# Substitutions in a minibinder against a helix-turn-helix DNA binding domain protein

A phenylalanine stood out in the site on this target, a helix-turn-helix DNA binding domain protein. It lay in a hydrophobic stretch of helix, near a helical surface rich in acidic residues and arginines.

Target sequence: MNERAQFLVKYLADQHGIGITEDIAREDISTQVDRVAERMRIGRQAAKYYVTEDYLRKFGDFVANAIREAQAADPRRGLRAVPPAD

Starting minibinder, 91 residues: EEEPKGVEFTGVVRIVKEKDDDGNLLYPIYIYFVGRNKKGVKVAIRIMVLVDKDGKILLKPTKYLFNMLSPKNKKEFDELLKQAIEAVKAQ

Predicted starting complex, target first:
């Protein structure tokens, strides 16, 4: 868990210039484990195996793209719901 | 590495559509709060709520991340989440 949190912190900083703390990264990873567990209908401990470094690269890219799109769309206020991207 | 200047976003919503292994629709709703620390470094808090097609909450946000929000951002979160759930149900 700590190794994956450190990976996410470094990835976001290095690839996208986004700063988060290890505590925030750990909570983000915990949330993704719960999402995978719900999606696959498996236990949380089993779901941890699917939240790999590759998963976290994709997750970090998704986060960064969402932030960039919001900043480009309207500088006044980003309070509106955004349609599903898939 | 580029730092945005002069613009601060309070809340941004992304709704994802996916299926579980039984074919049921799931909607992860992500609400972002983006700002800068006093050194100008871009920082972000991302809070996820998982809902089904009827808007029922299957996974609540963690208390740790929600409690990091200012009182104003907590109100924004509630408003954005309500709007996002209505959008899911309208699909």
């Amino acid at each position: 868990m700590n190794e994956r949190a450190q990976f996410l912190v470094k990835y976001l900083a290095d690839q996208h210039g986004i700063g988060i703390t290890e505590d925030i990264a750990r909570e983000d990873i915990s949330t993704q484990v719960d999402r995978v567990a719900e999606r696959m209908r498996i236990g949380r401990q089993a779901a941890k195996y699917y939240v790999t470094e590759d998963y976290l690269r994709k997750f970090g890219d998704f986060v960064a793209n969402a932030i960039r799109e919001a900043q480009a769309a309207d500088p006044r206020r980003g309070l509106r719901a955004v349609p599903p991207a898939d | 590495e580029e730092e945005p200047k002069g613009v601060e976003f309070t809340g941004v919503v992304r709704i994802v559509k996916e299926k579980d292994d039984d074919g049921n629709l799931l909607y992860p709703i992500y609400i972002y709060f983006v700002g800068r620390n006093k050194k100008g470094v871009k920082v972000a808090i991302r809070i996820m709520v998982l809902v089904d097609k009827d808007g029922k909450i299957l996974l609540k946000p963690t208390k740790y991340l929600f409690n990091m929000l200012s009182p104003k951002n907590k109100k924004e979160f509630d408003e954005l989440l309500k709007q996002a759930i209505e959008a899911v149900k309208a699909q």

All structures and changes in binding described here were computed, and none was measured. Each round was compared with the template, meaning the best design up to that point.

## Round 1: Ile15Leu, Glu18Lys and Arg46Ala

Together, Ile15Leu, Glu18Lys and Arg46Ala in the binder's strands strongly disfavored predicted binding. In the template, Ile15 grazed the target's tail, Glu18 formed salt bridges with target Arg35 and Arg39, and Arg46 lay against target Phe59, Phe62 and Val63. The variant could not be placed reliably. A lysine facing two arginines was a plausible liability, but no substitution was tested separately.

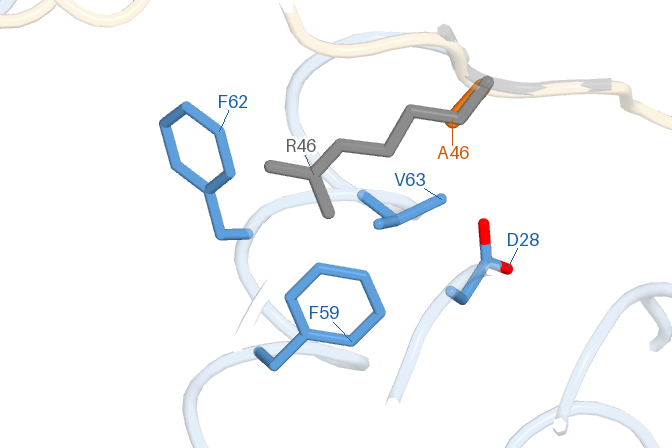
Arg46Ala, laid onto the template's pose near target Asp28, Phe59, Phe62 and Val63, with the old side chain gray, the new one orange and target residues blue. Only one of the repeated predictions is pictured each time, with dashes for its possible hydrogen bonds; the text follows the consensus of the predictions, so the two can differ.

## Round 2: Arg14Val

For the Arg14Val variant, predicted affinity declined. From the binder's first strand, Arg14 had touched target Phe62, Ala66 and Val82, hydrogen-bonded to the Ala66 backbone and paired with Glu69. The variant's position was uncertain, but a short, nonpolar valine could supply neither polar interaction.

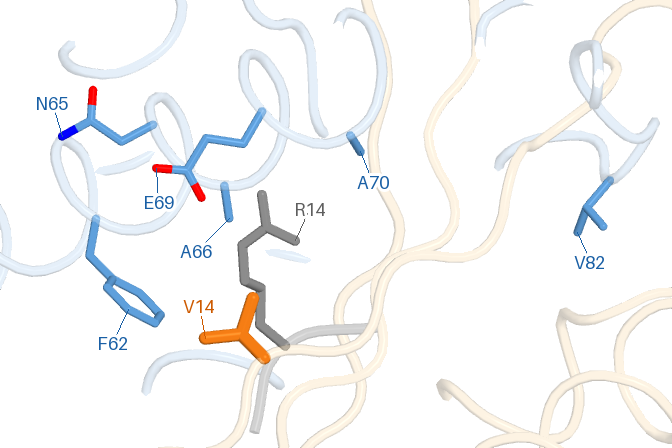
Arg14Val beside target Phe62, Ala66, Glu69 and Val82.

## Round 3: Leu65Ile

With Leu65Ile, the modelled affinity for the target fell. Leu65, in the binder's first helix, had rested on target Ile24 and Glu27. No dependable arrangement emerged for the variant. Isoleucine is equally large but branches closer to the backbone, which may have suited this helix or contact less well.

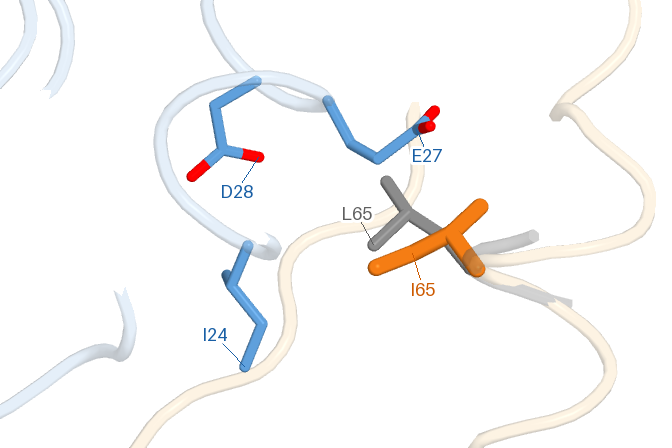
Leu65Ile near target Ile24, Glu27 and Asp28.

## Round 4: Val13Ala, Lys42Glu and Tyr64Lys

When Val13Ala, Lys42Glu and Tyr64Lys were made in the binder, predicted binding went down. Val13 had brushed target Arg80, Lys42 had shared a backbone hydrogen bond with target Gly19, and Tyr64 had covered target Asp23 and Glu27. The new complex was too uncertain to reveal whether the smaller side chain, reversed charge or missing ring mattered.

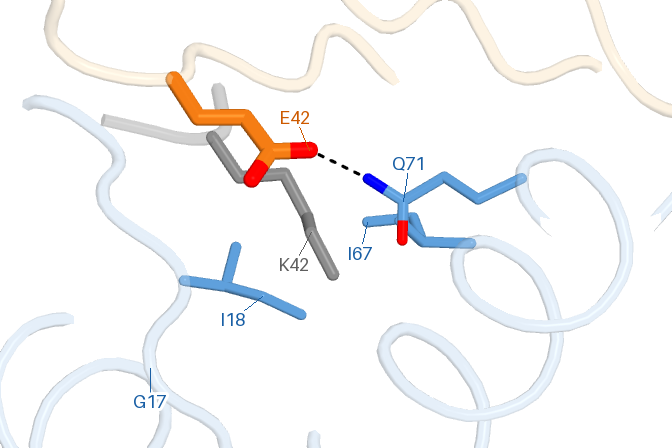
Lys42Glu near target Gly17, Ile18, Ile67 and Gln71.

## Round 5: Arg14Ile

Owing to Arg14Ile, the complex was predicted to weaken. Isoleucine offered more hydrocarbon than valine for target Phe62 and Ala66, but still no charge for Glu69. Its contacts remained unresolved, so the missing salt bridge was only a likely cause.

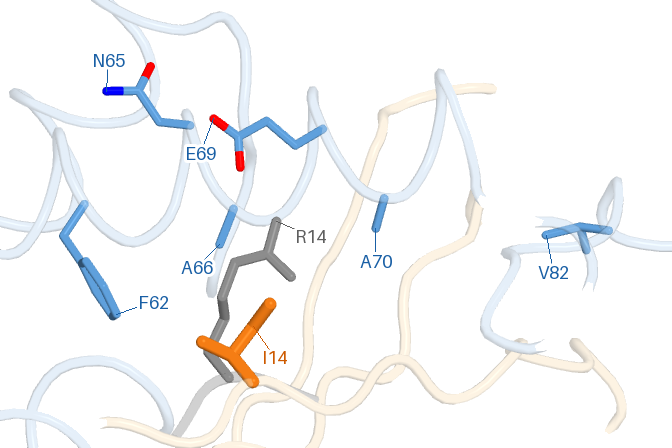
Arg14Ile beside target Phe62, Ala66 and Glu69.

## Round 6: Arg14Phe

Arg14Phe within the binding region disfavored predicted binding. A ring might have stacked against target Phe62, but the variant had no trustworthy placement. Like valine and isoleucine, phenylalanine apparently could not make up for arginine's charge and hydrogen bonding. The starting design remained the template.

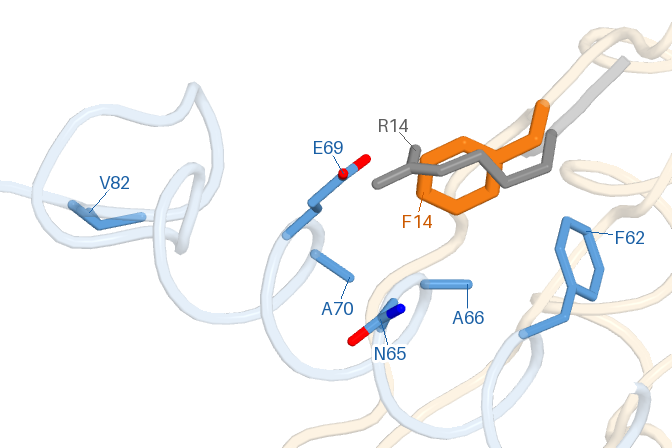
Arg14Phe with target Phe62, Ala66 and Glu69.

## Round 7: Arg46Pro

For the Arg46Pro variant, computed affinity improved greatly. In the binder's fourth strand, arginine had pressed against target Phe59, Phe62 and Val63, whereas proline touched target Asp28. Elsewhere, binder Val43 and Ile45 gained contacts with target Gly19 and Ile24, respectively, and binder Tyr64 hydrogen-bonded to target Asp23.

Burying a charge among hydrophobic residues is costly, so removing the bulky arginine probably let the strand settle. Alanine had also removed it in round 1, where the accompanying substitutions may have masked a benefit. Arg46Pro was carried forward.

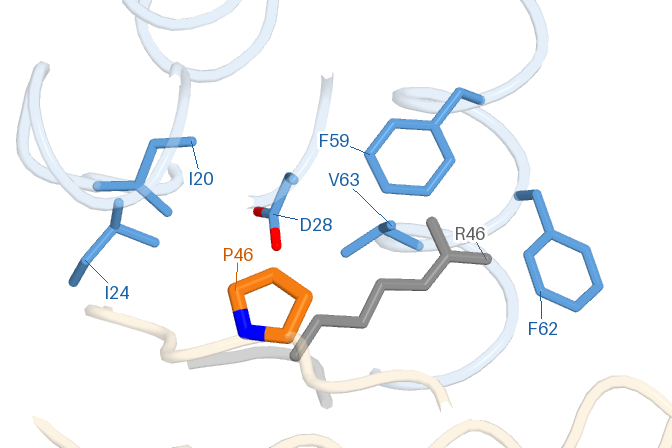
Arg46Pro among target Asp28, Phe59, Phe62 and Val63.

## Round 8: Arg14Leu, Asp22Asn and Leu50Val

With Arg14Leu, Asp22Asn and Leu50Val, predicted affinity fell sharply. Leu14 still touched target Phe62 and Ala66 but lacked the salt bridge to Glu69. Asn22 met target Arg41 without the former charge pairing, and Val50 lost leucine's contact with target Glu38. Binder Ile45 also parted from target Ile24. The lost salt bridges probably contributed, though the effects could not be separated. The template was unchanged.

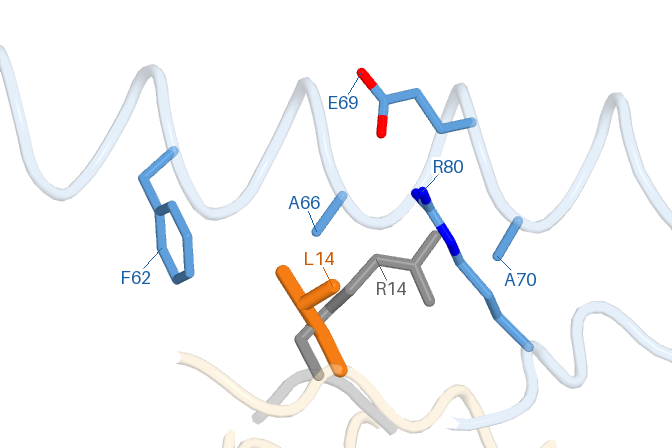
Arg14Leu beside target Phe62, Ala66 and Glu69.

## Round 9: Thr10Glu, Asp21Val and Thr62Asn

When Thr10Glu, Asp21Val and Thr62Asn were introduced, modelled binding went up. In a binder loop, Val21 kept the backbone hydrogen bond to target Arg39 and the contact with Met40, while also reaching Arg41. Asn62 preserved threonine's hydrogen bond to target Glu27, and Glu10 gave up a contact with target Gly78. Binder Val13 met target Leu79, while binder Asp20 lost some packing against target Arg41.

Valine may have suited the hydrocarbon portions of its target neighbors, but its contribution was not isolated. All three substitutions entered the template.

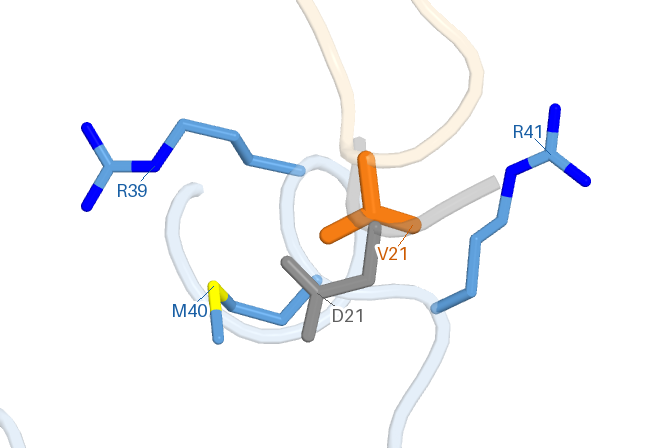
Asp21Val near target Arg39, Met40 and Arg41.

## Round 10: Lys42Asp

Owing to Lys42Asp, the modelled complex weakened. This fourth-strand position retained its backbone hydrogen bond to target Gly19 but lost its hydrogen bond to target Gln71, presumably because aspartate lacked lysine's reach and donor group. A new contact between binder Tyr32 and target Phe62 did not compensate, and lysine stayed.

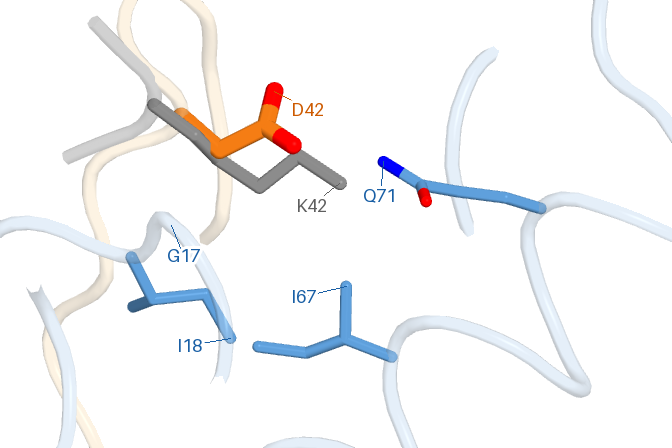
Lys42Asp near target Gly17, Ile18, Ile67 and Gln71.

## Round 11: Tyr64Val

Tyr64Val in the binder's first helix disfavored predicted binding. Tyrosine had spanned target Asp23 and Glu27, while valine reached only Glu27. Reduced coverage may have been responsible in this template, even though binder Arg14 gained a hydrogen bond to the backbone of target Ala66. Tyrosine was retained.

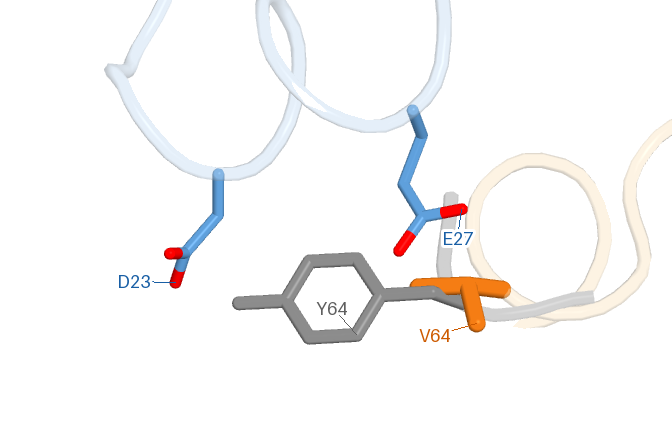
Tyr64Val beside target Asp23 and Glu27.

## Round 12: Ile15Leu, Lys17Trp and Leu59His

For the variant with Ile15Leu, Lys17Trp and Leu59His, predicted affinity declined steeply. Ile15 had touched target Ala81, and Lys17 had skimmed target Pro84. Their replacements together covered target Arg80 through Pro84, both forming backbone hydrogen bonds with Val82. His59 kept leucine's contact with target Asp34, and binder Ala87 met target Leu79.

These richer contacts did not explain the decline, although holding a flexible tail in place can carry a cost. None of the substitutions was kept.

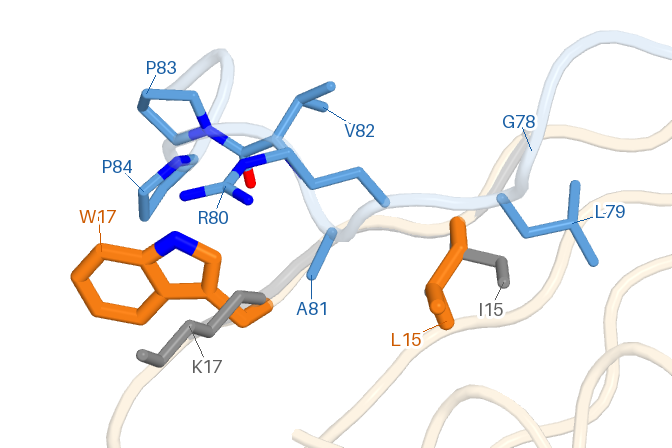
Lys17Trp and Ile15Leu alongside target Gly78 through Pro84.

## Round 13: Leu65His

With Leu65His, the expected affinity fell. Histidine still touched target Glu27, but traded packing against Ile24 for hydrogen bonds to that residue's backbone and to target Asp28. The binder shifted, and its Arg14 left target Phe62. Taken with Leu65Ile, this suggested that both leucine's shape and its nonpolar character mattered. Leucine stayed.

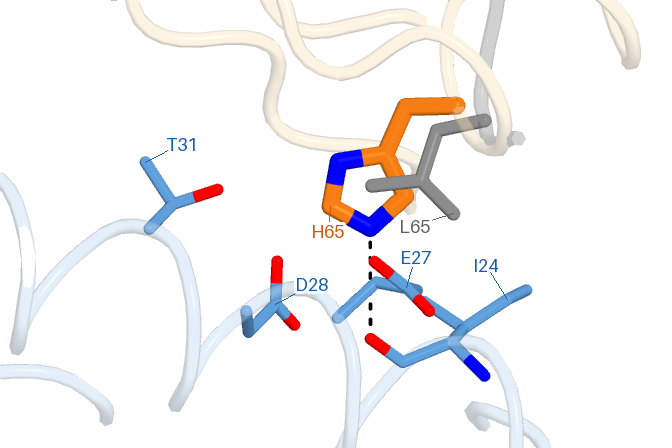
Leu65His among target Ile24, Glu27, Asp28 and Thr31.

## Round 14: Glu1Ser, Glu3Met and Pro4Met

When Glu1Ser, Glu3Met and Pro4Met were made at the binder's N-terminus, predicted binding went up. Glu1 had sat near the like-charged target Asp23, whereas neutral Ser1 lightly touched target Thr21. Positions 3 and 4 had lacked consistent partners, but Met3 now lay against target Gly19 and Ile20, and Met4 against Ile20 and Thr21. Binder Arg14 gained its hydrogen bond to target Ala66 and binder Tyr32 reached target Phe62, while binder Val13 left target Leu79.

Less repulsion and new hydrophobic packing could each have helped. All three substitutions were carried forward.

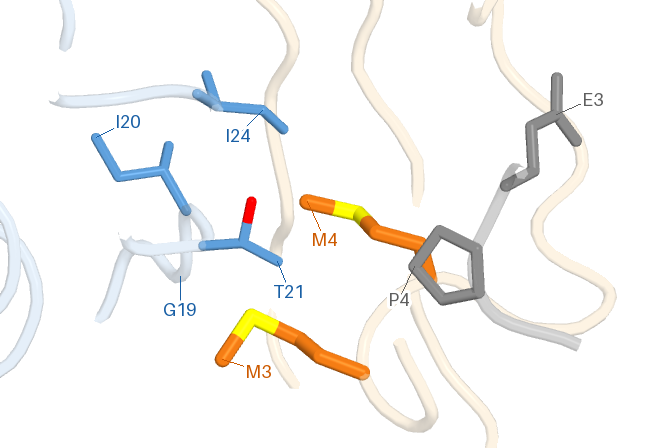
Pro4Met and Glu3Met near target Gly19, Ile20, Thr21 and Ile24.

## Round 15: Tyr64Val

With Tyr64Val in the new template, the complex was predicted to stay about as strong as before. Valine kept the contact with target Glu27 but lost tyrosine's packing and hydrogen bond with Asp23. The contacts did not explain the difference from round 11, though the altered N-terminus may have made tyrosine less important. The template kept Tyr64.

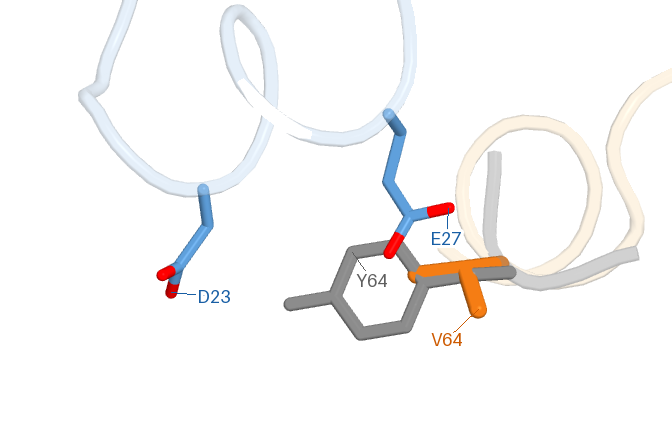
Tyr64Val with target Asp23 and Glu27.

## Round 16: Gly35Glu

Gly35Glu in the binder's third strand disfavored computed binding. Glycine had only grazed target Leu79, and glutamate found no lasting partner. The binder moved, bringing its Phe9 onto target Leu79, while its Met3 lost target Gly19 and both N-terminal methionines lost target Ile20. The larger, charged side chain probably disturbed packing at a distance, and it was not adopted.

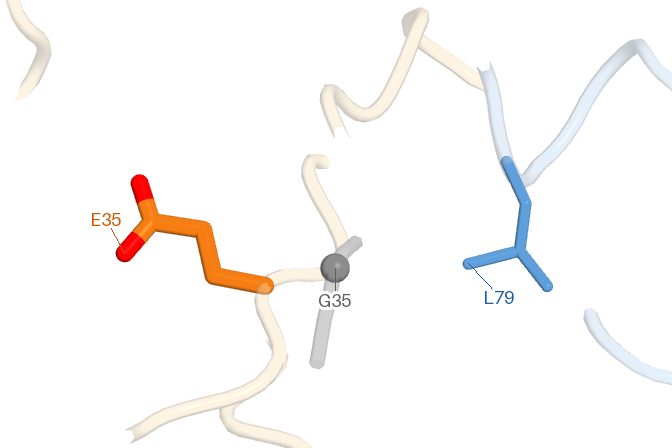
Gly35Glu near target Leu79.

## Round 17: Met48Tyr

For the Met48Tyr variant, predicted affinity declined. Both side chains reached target Thr31 and Arg35 from the fourth strand, but with tyrosine, binder Pro28 lost its contact with Arg35. The rigid ring may have fitted less well than flexible methionine. Binder Val13 and Ile15 gained contacts with target Leu79, and Ile15 a backbone hydrogen bond with target Gly78, without offsetting the loss. Methionine stayed.

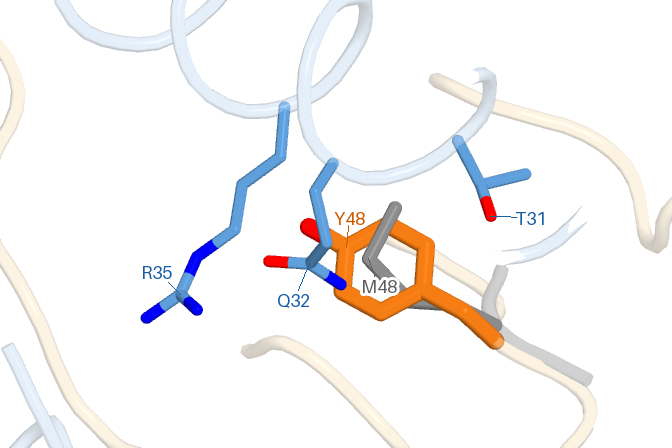
Met48Tyr beside target Thr31, Gln32 and Arg35.

## The resulting design and what the predictions favored

The best design came from round 14 and was predicted to bind far better than the start. It carried Glu1Ser, Glu3Met, Pro4Met, Thr10Glu, Asp21Val, Arg46Pro and Thr62Asn.

Final sequence: SEMMKGVEFEGVVRIVKEKDVDGNLLYPIYIYFVGRNKKGVKVAIPIMVLVDKDGKILLKPNKYLFNMLSPKNKKEFDELLKQAIEAVKAQ

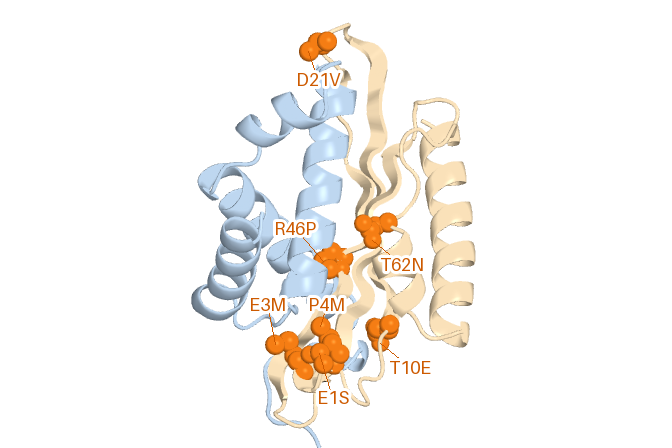
The whole final complex, with the target pale blue, the binder pale orange and side chains that differ from the start as orange spheres.

The predictions favored uncharged side chains over the target's hydrophobic helix, where binder Val12, Val16, Tyr30, Tyr32 and Val34 lay, and compact proline over arginine at position 46. Charges appeared useful where they had partners: binder Arg14 with target Glu69 and, less directly tested, binder Glu18 and Asp20 with the target's arginines.

Elsewhere on the binder, they favored a long hydrogen-bond donor at 42, flexible methionine at 48, leucine at 65 and glycine at 35, while the value of tyrosine at 64 depended on the template. Valine at 21 and a less acidic, methionine-bearing N-terminus were supported only within groups of substitutions.

The predictions argued against hydrophobic replacements for binder Arg14, an acidic residue at 42, and assuming that extra contacts with the target's tail would raise predicted affinity.